The target is a glutathione S-transferase from the legume order Fabales, a member of an enzyme family that attaches glutathione to other molecules. The site is a mostly helical surface mixing nonpolar and charged side chains.

Target sequence: MASNQEEVVLLGVIRSPFVCRVKIALKLKGVEYKYVEEDLSNKSDLLLKYNPVHKKVPVFVHNGKPIAESLVIVEYIDNIWKHNPILPSDPYQRALARFWSKFIDDKVVVAAWTAVFTVDEKEREKNSEESLEALQFLENER

The starting design, an 80-residue minibinder: SKNKFIYIMSALTVIFRAMKSSEKKEELIDAFMKAVKKMAKDGDDDEGHKEFADALEKIADKEDGPLSEVLKDLAEELRQ

Backbone model:
Amino acid sequence: MASNQEEVVLLGVIRSPFVCRVKIALKLKGVEYKYVEEDLSNKSDLLLKYNPVHKKVPVFVHNGKPIAESLVIVEYIDNIWKHNPILPSDPYQRALARFWSKFIDDKVVVAAWTAVFTVDEKEREKNSEESLEALQFLENER
Amino acid sequence: SKNKFIYIMSALTVIFRAMKSSEKKEELIDAFMKAVKKMAKDGDDDEGHKEFADALEKIADKEDGPLSEVLKDLAEELRQ
Repeated sequence: MASNQEEVVLLGVIRSPFVCRVKIALKLKGVEYKYVEEDLSNKSDLLLKYNPVHKKVPVFVHNGKPIAESLVIVEYIDNIWKHNPILPSDPYQRALARFWSKFIDDKVVVAAWTAVFTVDEKEREKNSEESLEALQFLENER
Repeated sequence: SKNKFIYIMSALTVIFRAMKSSEKKEELIDAFMKAVKKMAKDGDDDEGHKEFADALEKIADKEDGPLSEVLKDLAEELRQ
């Protein structure tokens, strides 16, 4: 038995930054999808305290086949719907794009997260400087 | 409200990759840096969201197609 011809489902949690990446990729491709809200309420306080990275969502289901990890999903979307490419075709440039995605996650997003949730003004300004330094490095390597 | 900025920021990785113009990429980075500086001084507030949203719309007006639409959608989300 074949699945429905256009099963495109995104499982996520509202306000997940990683789910947002997938929603944007689908919008860039003009792909319609069904969104299913997951319930992670038992871990919400722990997730905020532990790490902003959500390991369980997003999950992208394409014709019955589930795929996890937001940037893996974005690449899958980019490979299936080839118009308006998100990643370059050249292998070296693709590797650099992946490197800078990890750099952004590890340095820029974490520093900005800390700045948003830090009450002390001195500490907040320090974390902002770290974000700015990371972005300047990224700009110099483009 | 506090999570809106982080929500949008993780999306910028995909947008940054999709942009082809070095000038527009620099403009996005500048808007982001300005938003982070304001947050560091004043905290995460509606004025900072509005300023970042205004910057995203300016970039969107220079883009065509779905990237422009995505930038406008993100700006609208920041304003709410």

Every structure and outcome here is a computed prediction, untested by experiment. Each trial changes the binder and is compared with the working design, the best so far.

Problem. Binder V14 rests against target R21, I24 and I86, and binder V70 against target I24, K27 and L28. What follows from V14S with V70A?

Solution. Predicted affinity is far lower, and the binder cannot be placed reliably. Both changes remove nonpolar bulk around target I24, a likely cause, though their shares cannot be separated.

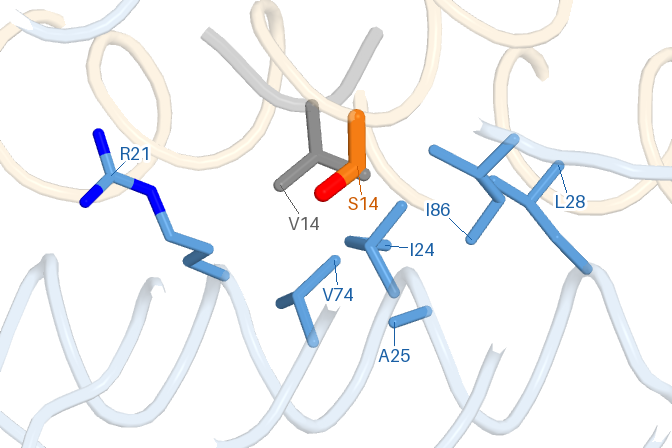
V14S near target R21, I24 and I86, with the old side chain gray, the new one orange and target residues blue. Here and below, any dashes link polar atoms that lie close in one sampled model; the text follows the consensus of the predictions, so the two can differ.

Problem. Binder K37 lies against target L132. How does K37V fare?

Solution. It is expected to hurt. Valine still touches L132, so the contacts explain little; its weaker preference for helices may matter.

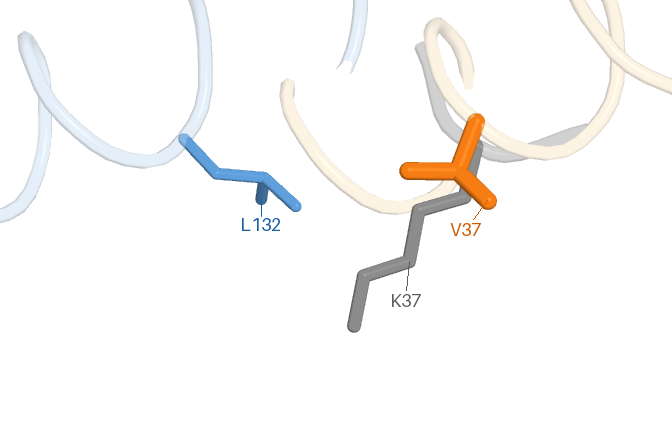
K37V beside target L132.

Problem. Binder S10 touches target P17, and a backbone hydrogen bond links it to target R21. What does S10G do?

Solution. Predicted affinity is higher, and this becomes the working design. Glycine gives up P17 but keeps the bond, while binder V14 reaches target A25 and binder F16 reaches target I104. Losing the side chain probably lets the first helix settle more comfortably.

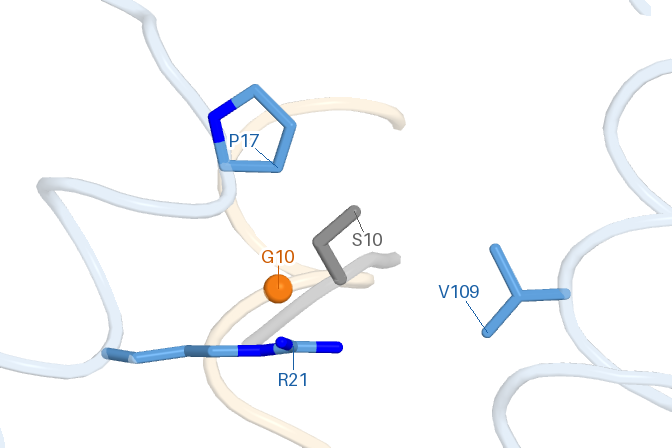
S10G with target P17, R21 and V109.

Problem. Binder K2 contacts target V116 and F117, binder A11 grazes target C20 and I24, and binder L74 meets I24. What about K2R, A11I and L74F?

Solution. The result is a poorer predicted binder. I11 sits against C20 and I24, but R2 and F74 hold no lasting contact. The losses may outweigh the gain.

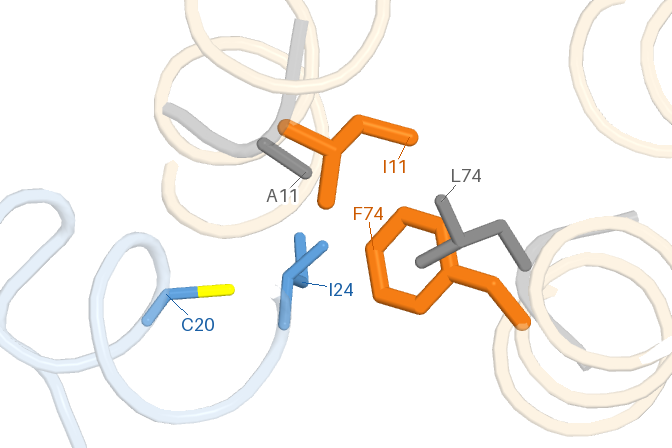
A11I and L74F near target C20 and I24.

Problem. Binder G10 has its backbone bond to target R21, and binder K41 brushes target L132. How do G10I and K41E compare?

Solution. The predicted effect is strongly negative. I10 keeps the bond and adds target P17, F18, R21 and V109, while E41 makes no stable contact. Binder T13 and F16 stop nestling against target S101 and I104, suggesting that isoleucine wedges the helix out of position, though K41E may contribute.

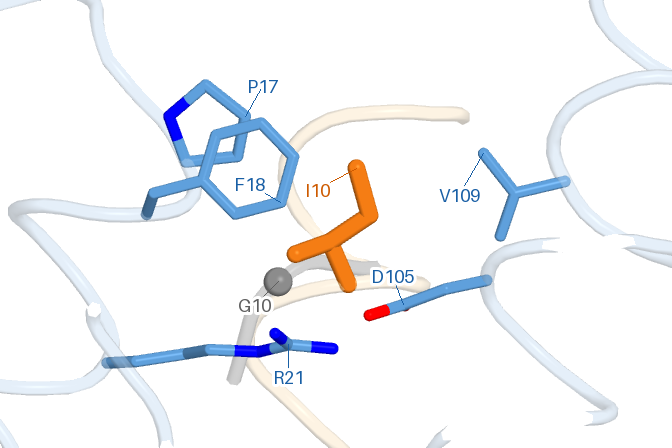
G10I among target P17, F18, R21 and V109.

Problem. Binder A11 lightly touches target C20 and I24, while binder P66 and L67 cover target L28. What comes of A11V, P66I and L67K?

Solution. Predicted affinity is much lower, with no trustworthy pose to inspect. A charge beside the nonpolar L28 could be costly, as could crowding at binder position 11.

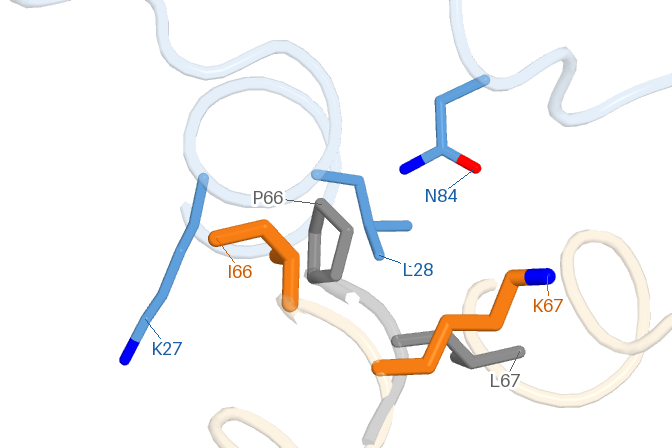
P66I and L67K near target K27, L28 and N84.

Problem. Binder F32 leans on target V108 and A112. Does F32M matter?

Solution. Predicted affinity is essentially unchanged. Methionine keeps V108 and loses A112, so an aromatic ring seems unnecessary here.

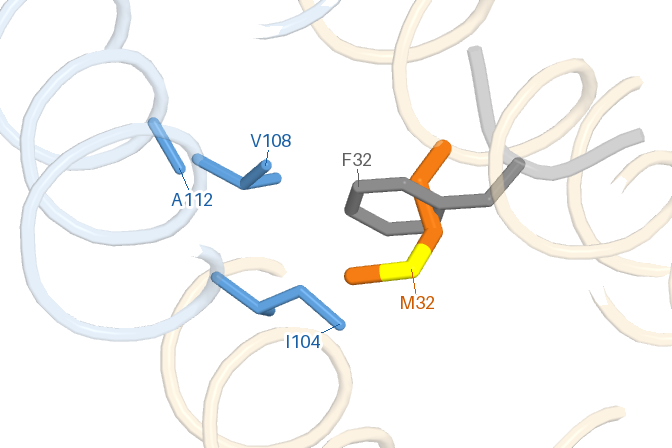
F32M with target I104, V108 and A112.

Problem. Binder T13 touches target S101 and hydrogen-bonds to target D105. Binder R17 forms a salt bridge with target E75, hydrogen-bonds to S101 and lies along target I86 and L87. What do T13P and R17A bring?

Solution. They give a better predicted binder, and both are carried forward. P13 fits against S101 and target I104, while A17 only skims I86, L87 and S101. Burying polar groups means stripping away their water, so the lost bonds may have been worth little. Neither change can take the credit alone.

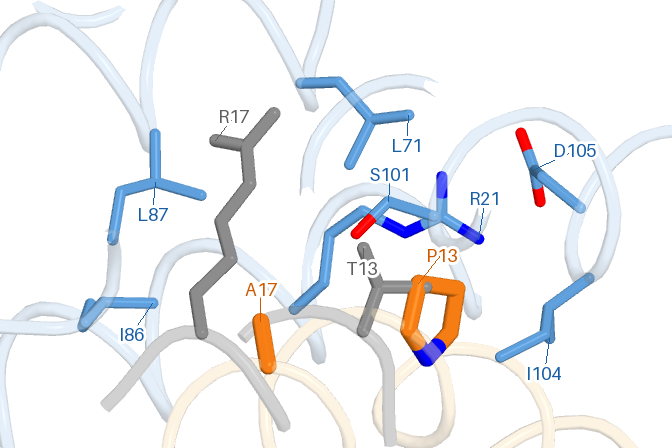
R17A and T13P near target I86, L87, S101 and I104.

Problem. Binder E26 has no lasting target partner, binder A40 touches target A115, and binder L74 touches target I24. What happens with E26R, A40S and L74F?

Solution. The predicted effect is neutral. R26 grazes target L138 and E139, and S40 grazes target A115, V116 and R124. F74 now reaches target C20 and I24, so its earlier loss of contact apparently depended on context.

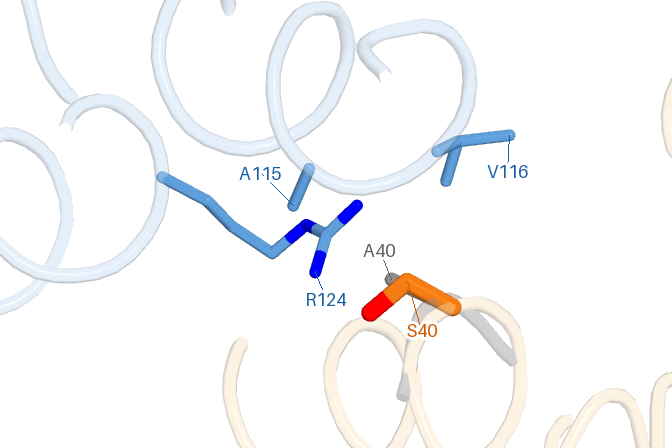
A40S near target A115, V116 and R124, with the old binder laid onto the new pose.

Problem. Binder I15 skims target I24, binder A18 skims target L28 and I86, and binder L67 rests on L28. How do I15V, A18L and L67Y fare?

Solution. They are expected to hurt badly. L18 presses against L28 and I86, but V15 loses contact, Y67 hardly reaches L28, and binder V70 leaves it. Binder K20 also loses its hydrogen bond to the backbone of target P85. Added bulk may pry this region apart.

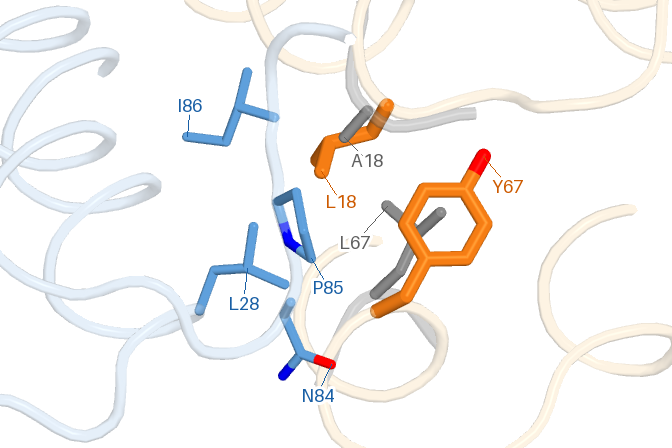
A18L and L67Y near target L28, P85 and I86.

Problem. Binder Y7 lies across target R15, S16 and C20, binder P13 meets target S101 and I104, and binder I29 has no settled contact. What about Y7R, P13F and I29L?

Solution. Predicted affinity is lower. R7 keeps R15 and C20, L29 touches target R142, and F13 reaches target L71, L87, A97 and S101. The pose shifts, perhaps to accommodate the ring or because R7 brings positive charge beside R15.

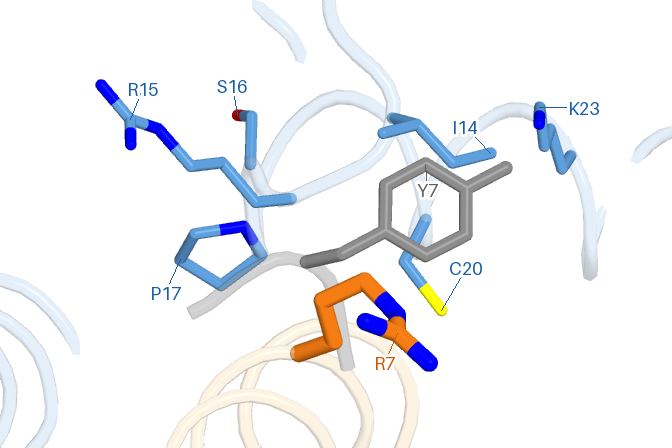
Y7R near target R15, S16 and C20.

Problem. Binder Y7 still covers target R15, S16 and C20, and binder E26 remains unengaged. What do Y7Q and E26N do?

Solution. Predicted affinity holds about level. Q7 retains R15 and C20, and N26 touches target R142. The tyrosine ring looks dispensable, so its removal alone probably does not explain the previous trial.

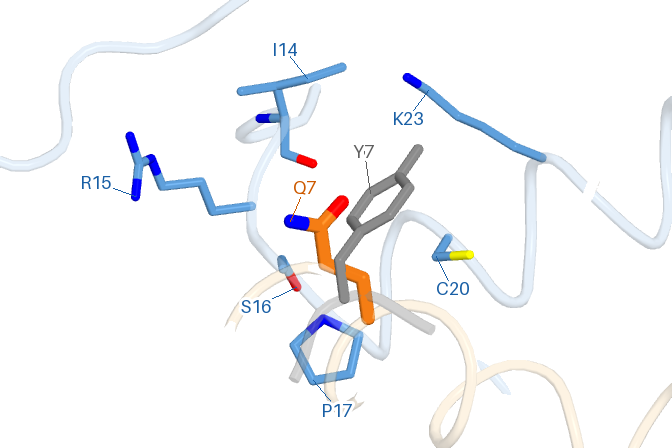
Y7Q near target R15, S16 and C20.

Problem. Binder V36 touches target A112, while binder M33 and E69 now lack persistent contacts. What follows from M33R, V36I and E69Q?

Solution. The predicted effect is positive, and all three join the working design. I36 lies against target S131 and L132, R33 brushes target L132 and L135, and Q69 brushes target K27. The longer isoleucine may seat the second helix better, but its contribution is not isolated.

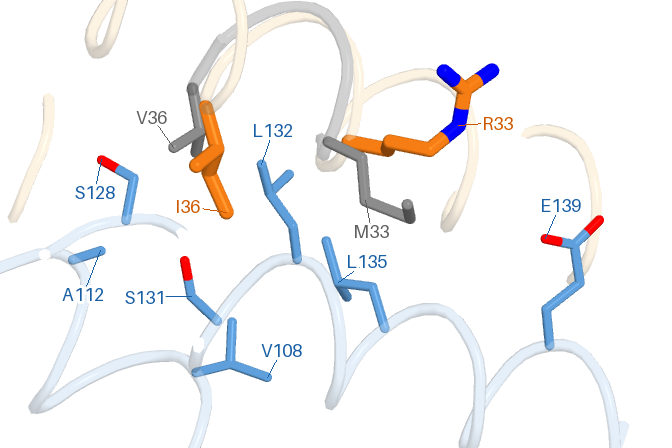
V36I and M33R near target S131, L132 and L135.

Problem. Binder I29 contacts target L135, L138 and E139, binder F32 grazes L135, and binder I36 meets target S131 and L132. How do I29Y, F32I and I36F compare?

Solution. They make a poorer predicted binder. Y29 trades L135 for a hydrogen bond to target R142, I32 engages L135, and F36 adds target A112 and L135. Binder M9 loses A112, so the new rings may displace their neighbours.

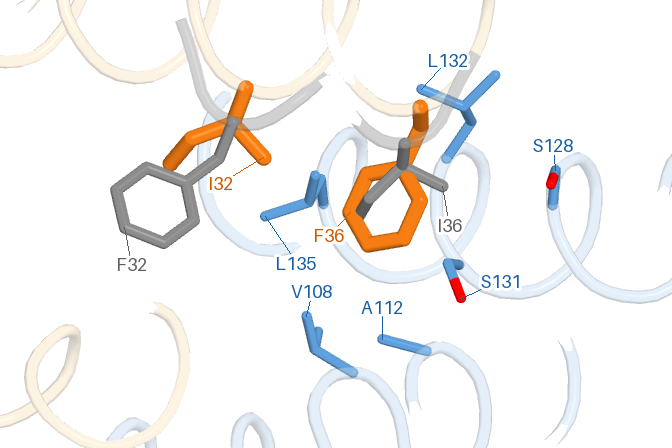
I36F and F32I near target A112, S131, L132 and L135.

Problem. Binder R33 brushes target L132 and L135, and binder K41 shares a backbone hydrogen bond with target R124. What do R33M and K41I do?

Solution. The pair is expected to hurt. M33 sits more firmly on both leucines, but I41 loses the bond and only grazes target S128. Binder F5 and I6 also leave target V116, so a gain on one helix may come at the other's expense.

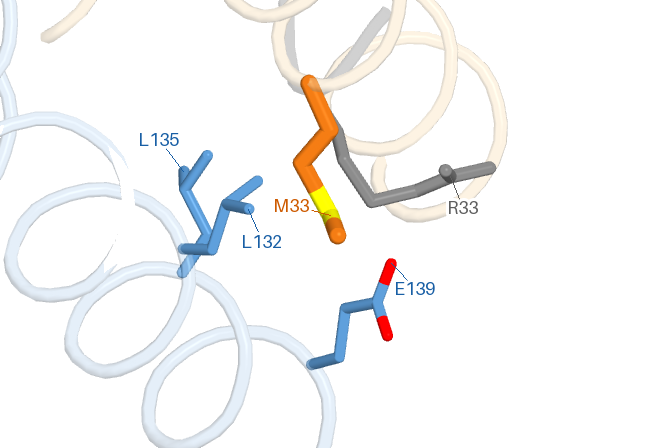
R33M beside target L132, L135 and E139.

Problem. Binder F5 touches target V116, and binder L12 touches target I104. Binder A40 contacts target E125 and has a backbone bond to target R124. What about F5Y, L12I and A40G?

Solution. Predicted affinity is lower. Y5 loses V116, I12 keeps I104, and G40 keeps the bond but loses E125. Reduced packing and a more flexible second helix are plausible causes.

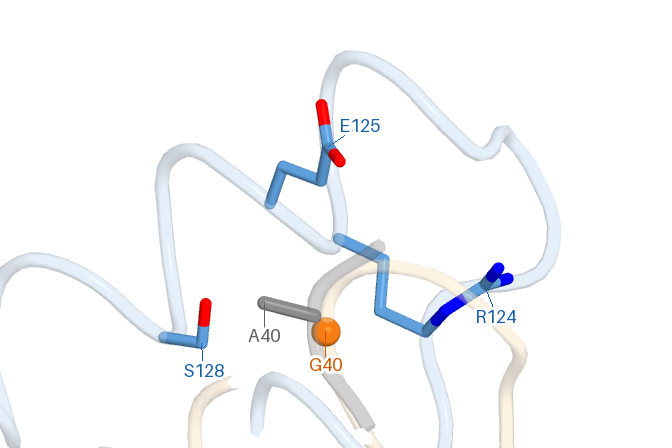
A40G near target R124, E125 and S128.

Problem. Binder G43, in a loop, just reaches target R124. Does G43E matter?

Solution. Predicted affinity scarcely moves. E43 finds no steady partner. Binder D42 gains a salt bridge to R124 but nears the like-charged target E121, and binder K41 loses its bond to R124. These shifts may cancel.

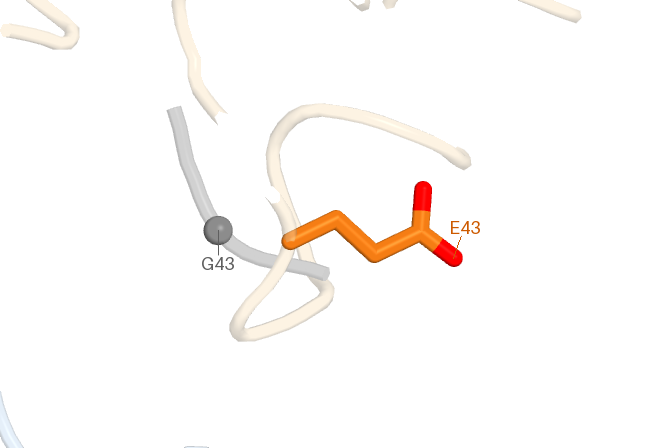
G43E, with the old binder laid onto the new pose and no target residue close enough to draw.

Problem. Binder S1 has no lasting contact, and binder L12 rests on target I104. What comes of S1W and L12Y?

Solution. The predicted effect is negative. W1 stays unengaged, while Y12 adds target V108 and L135. Binder V14 loses target I24 and I86, suggesting that the larger ring tips the helix.

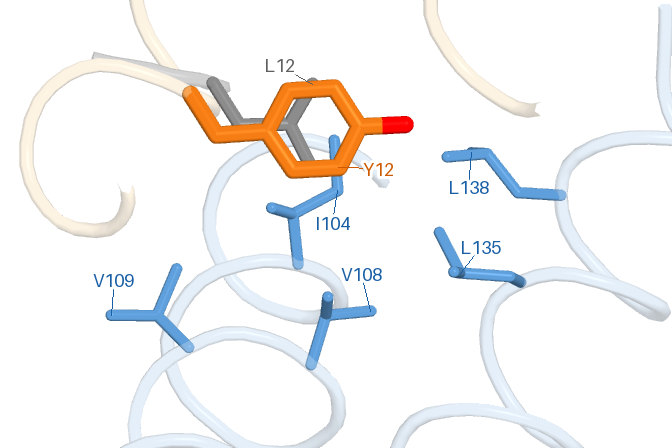
L12Y among target I104, V108 and L135.

The best design overall carries S10G, T13P, R17A, M33R, V36I and E69Q. Its predicted affinity is far higher than the starting design's, and its interface is modelled with confidence.

Its sequence: SKNKFIYIMGALPVIFAAMKSSEKKEELIDAFRKAIKKMAKDGDDDEGHKEFADALEKIADKEDGPLSQVLKDLAEELRQ

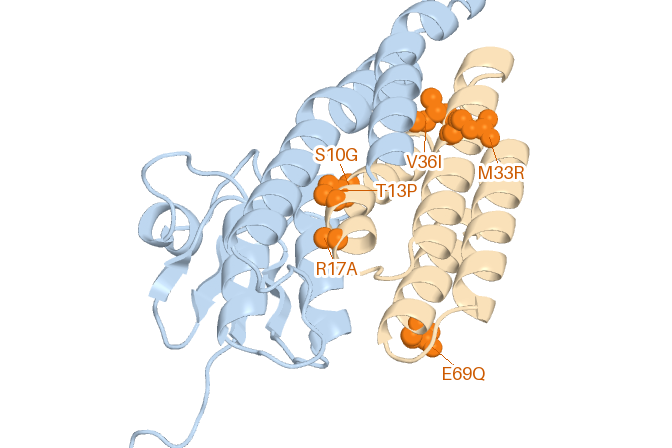
The whole final complex, with the target pale blue, the binder pale orange and side chains that differ from the start as orange spheres.

The predictions favor a close, largely nonpolar fit. Binder V14, P66, L67 and V70 cover the patch formed by target I24, L28 and I86, with binder D73 pairing with target K27 alongside. Binder F5 and I6 supply nonpolar contact to target V116, and binder L12, P13 and F16 to target I104. On the second helix, the favored design sets medium aliphatic side chains, I29 and I36, against the stretch from target S131 to L138.

The clearest preference is for glycine at binder position 10, facing target R21. Proline at 13 with alanine at 17 is favored as a pair, while positions 7, 32 and 43 tolerate some variation. The predictions argue against stripping the nonpolar cover from target I24 and L28, and against valine at binder position 37. They also suggest caution with bulk at binder positions 10 to 13, 18 and 36, where larger side chains repeatedly gain contacts in designs with lower predicted affinity.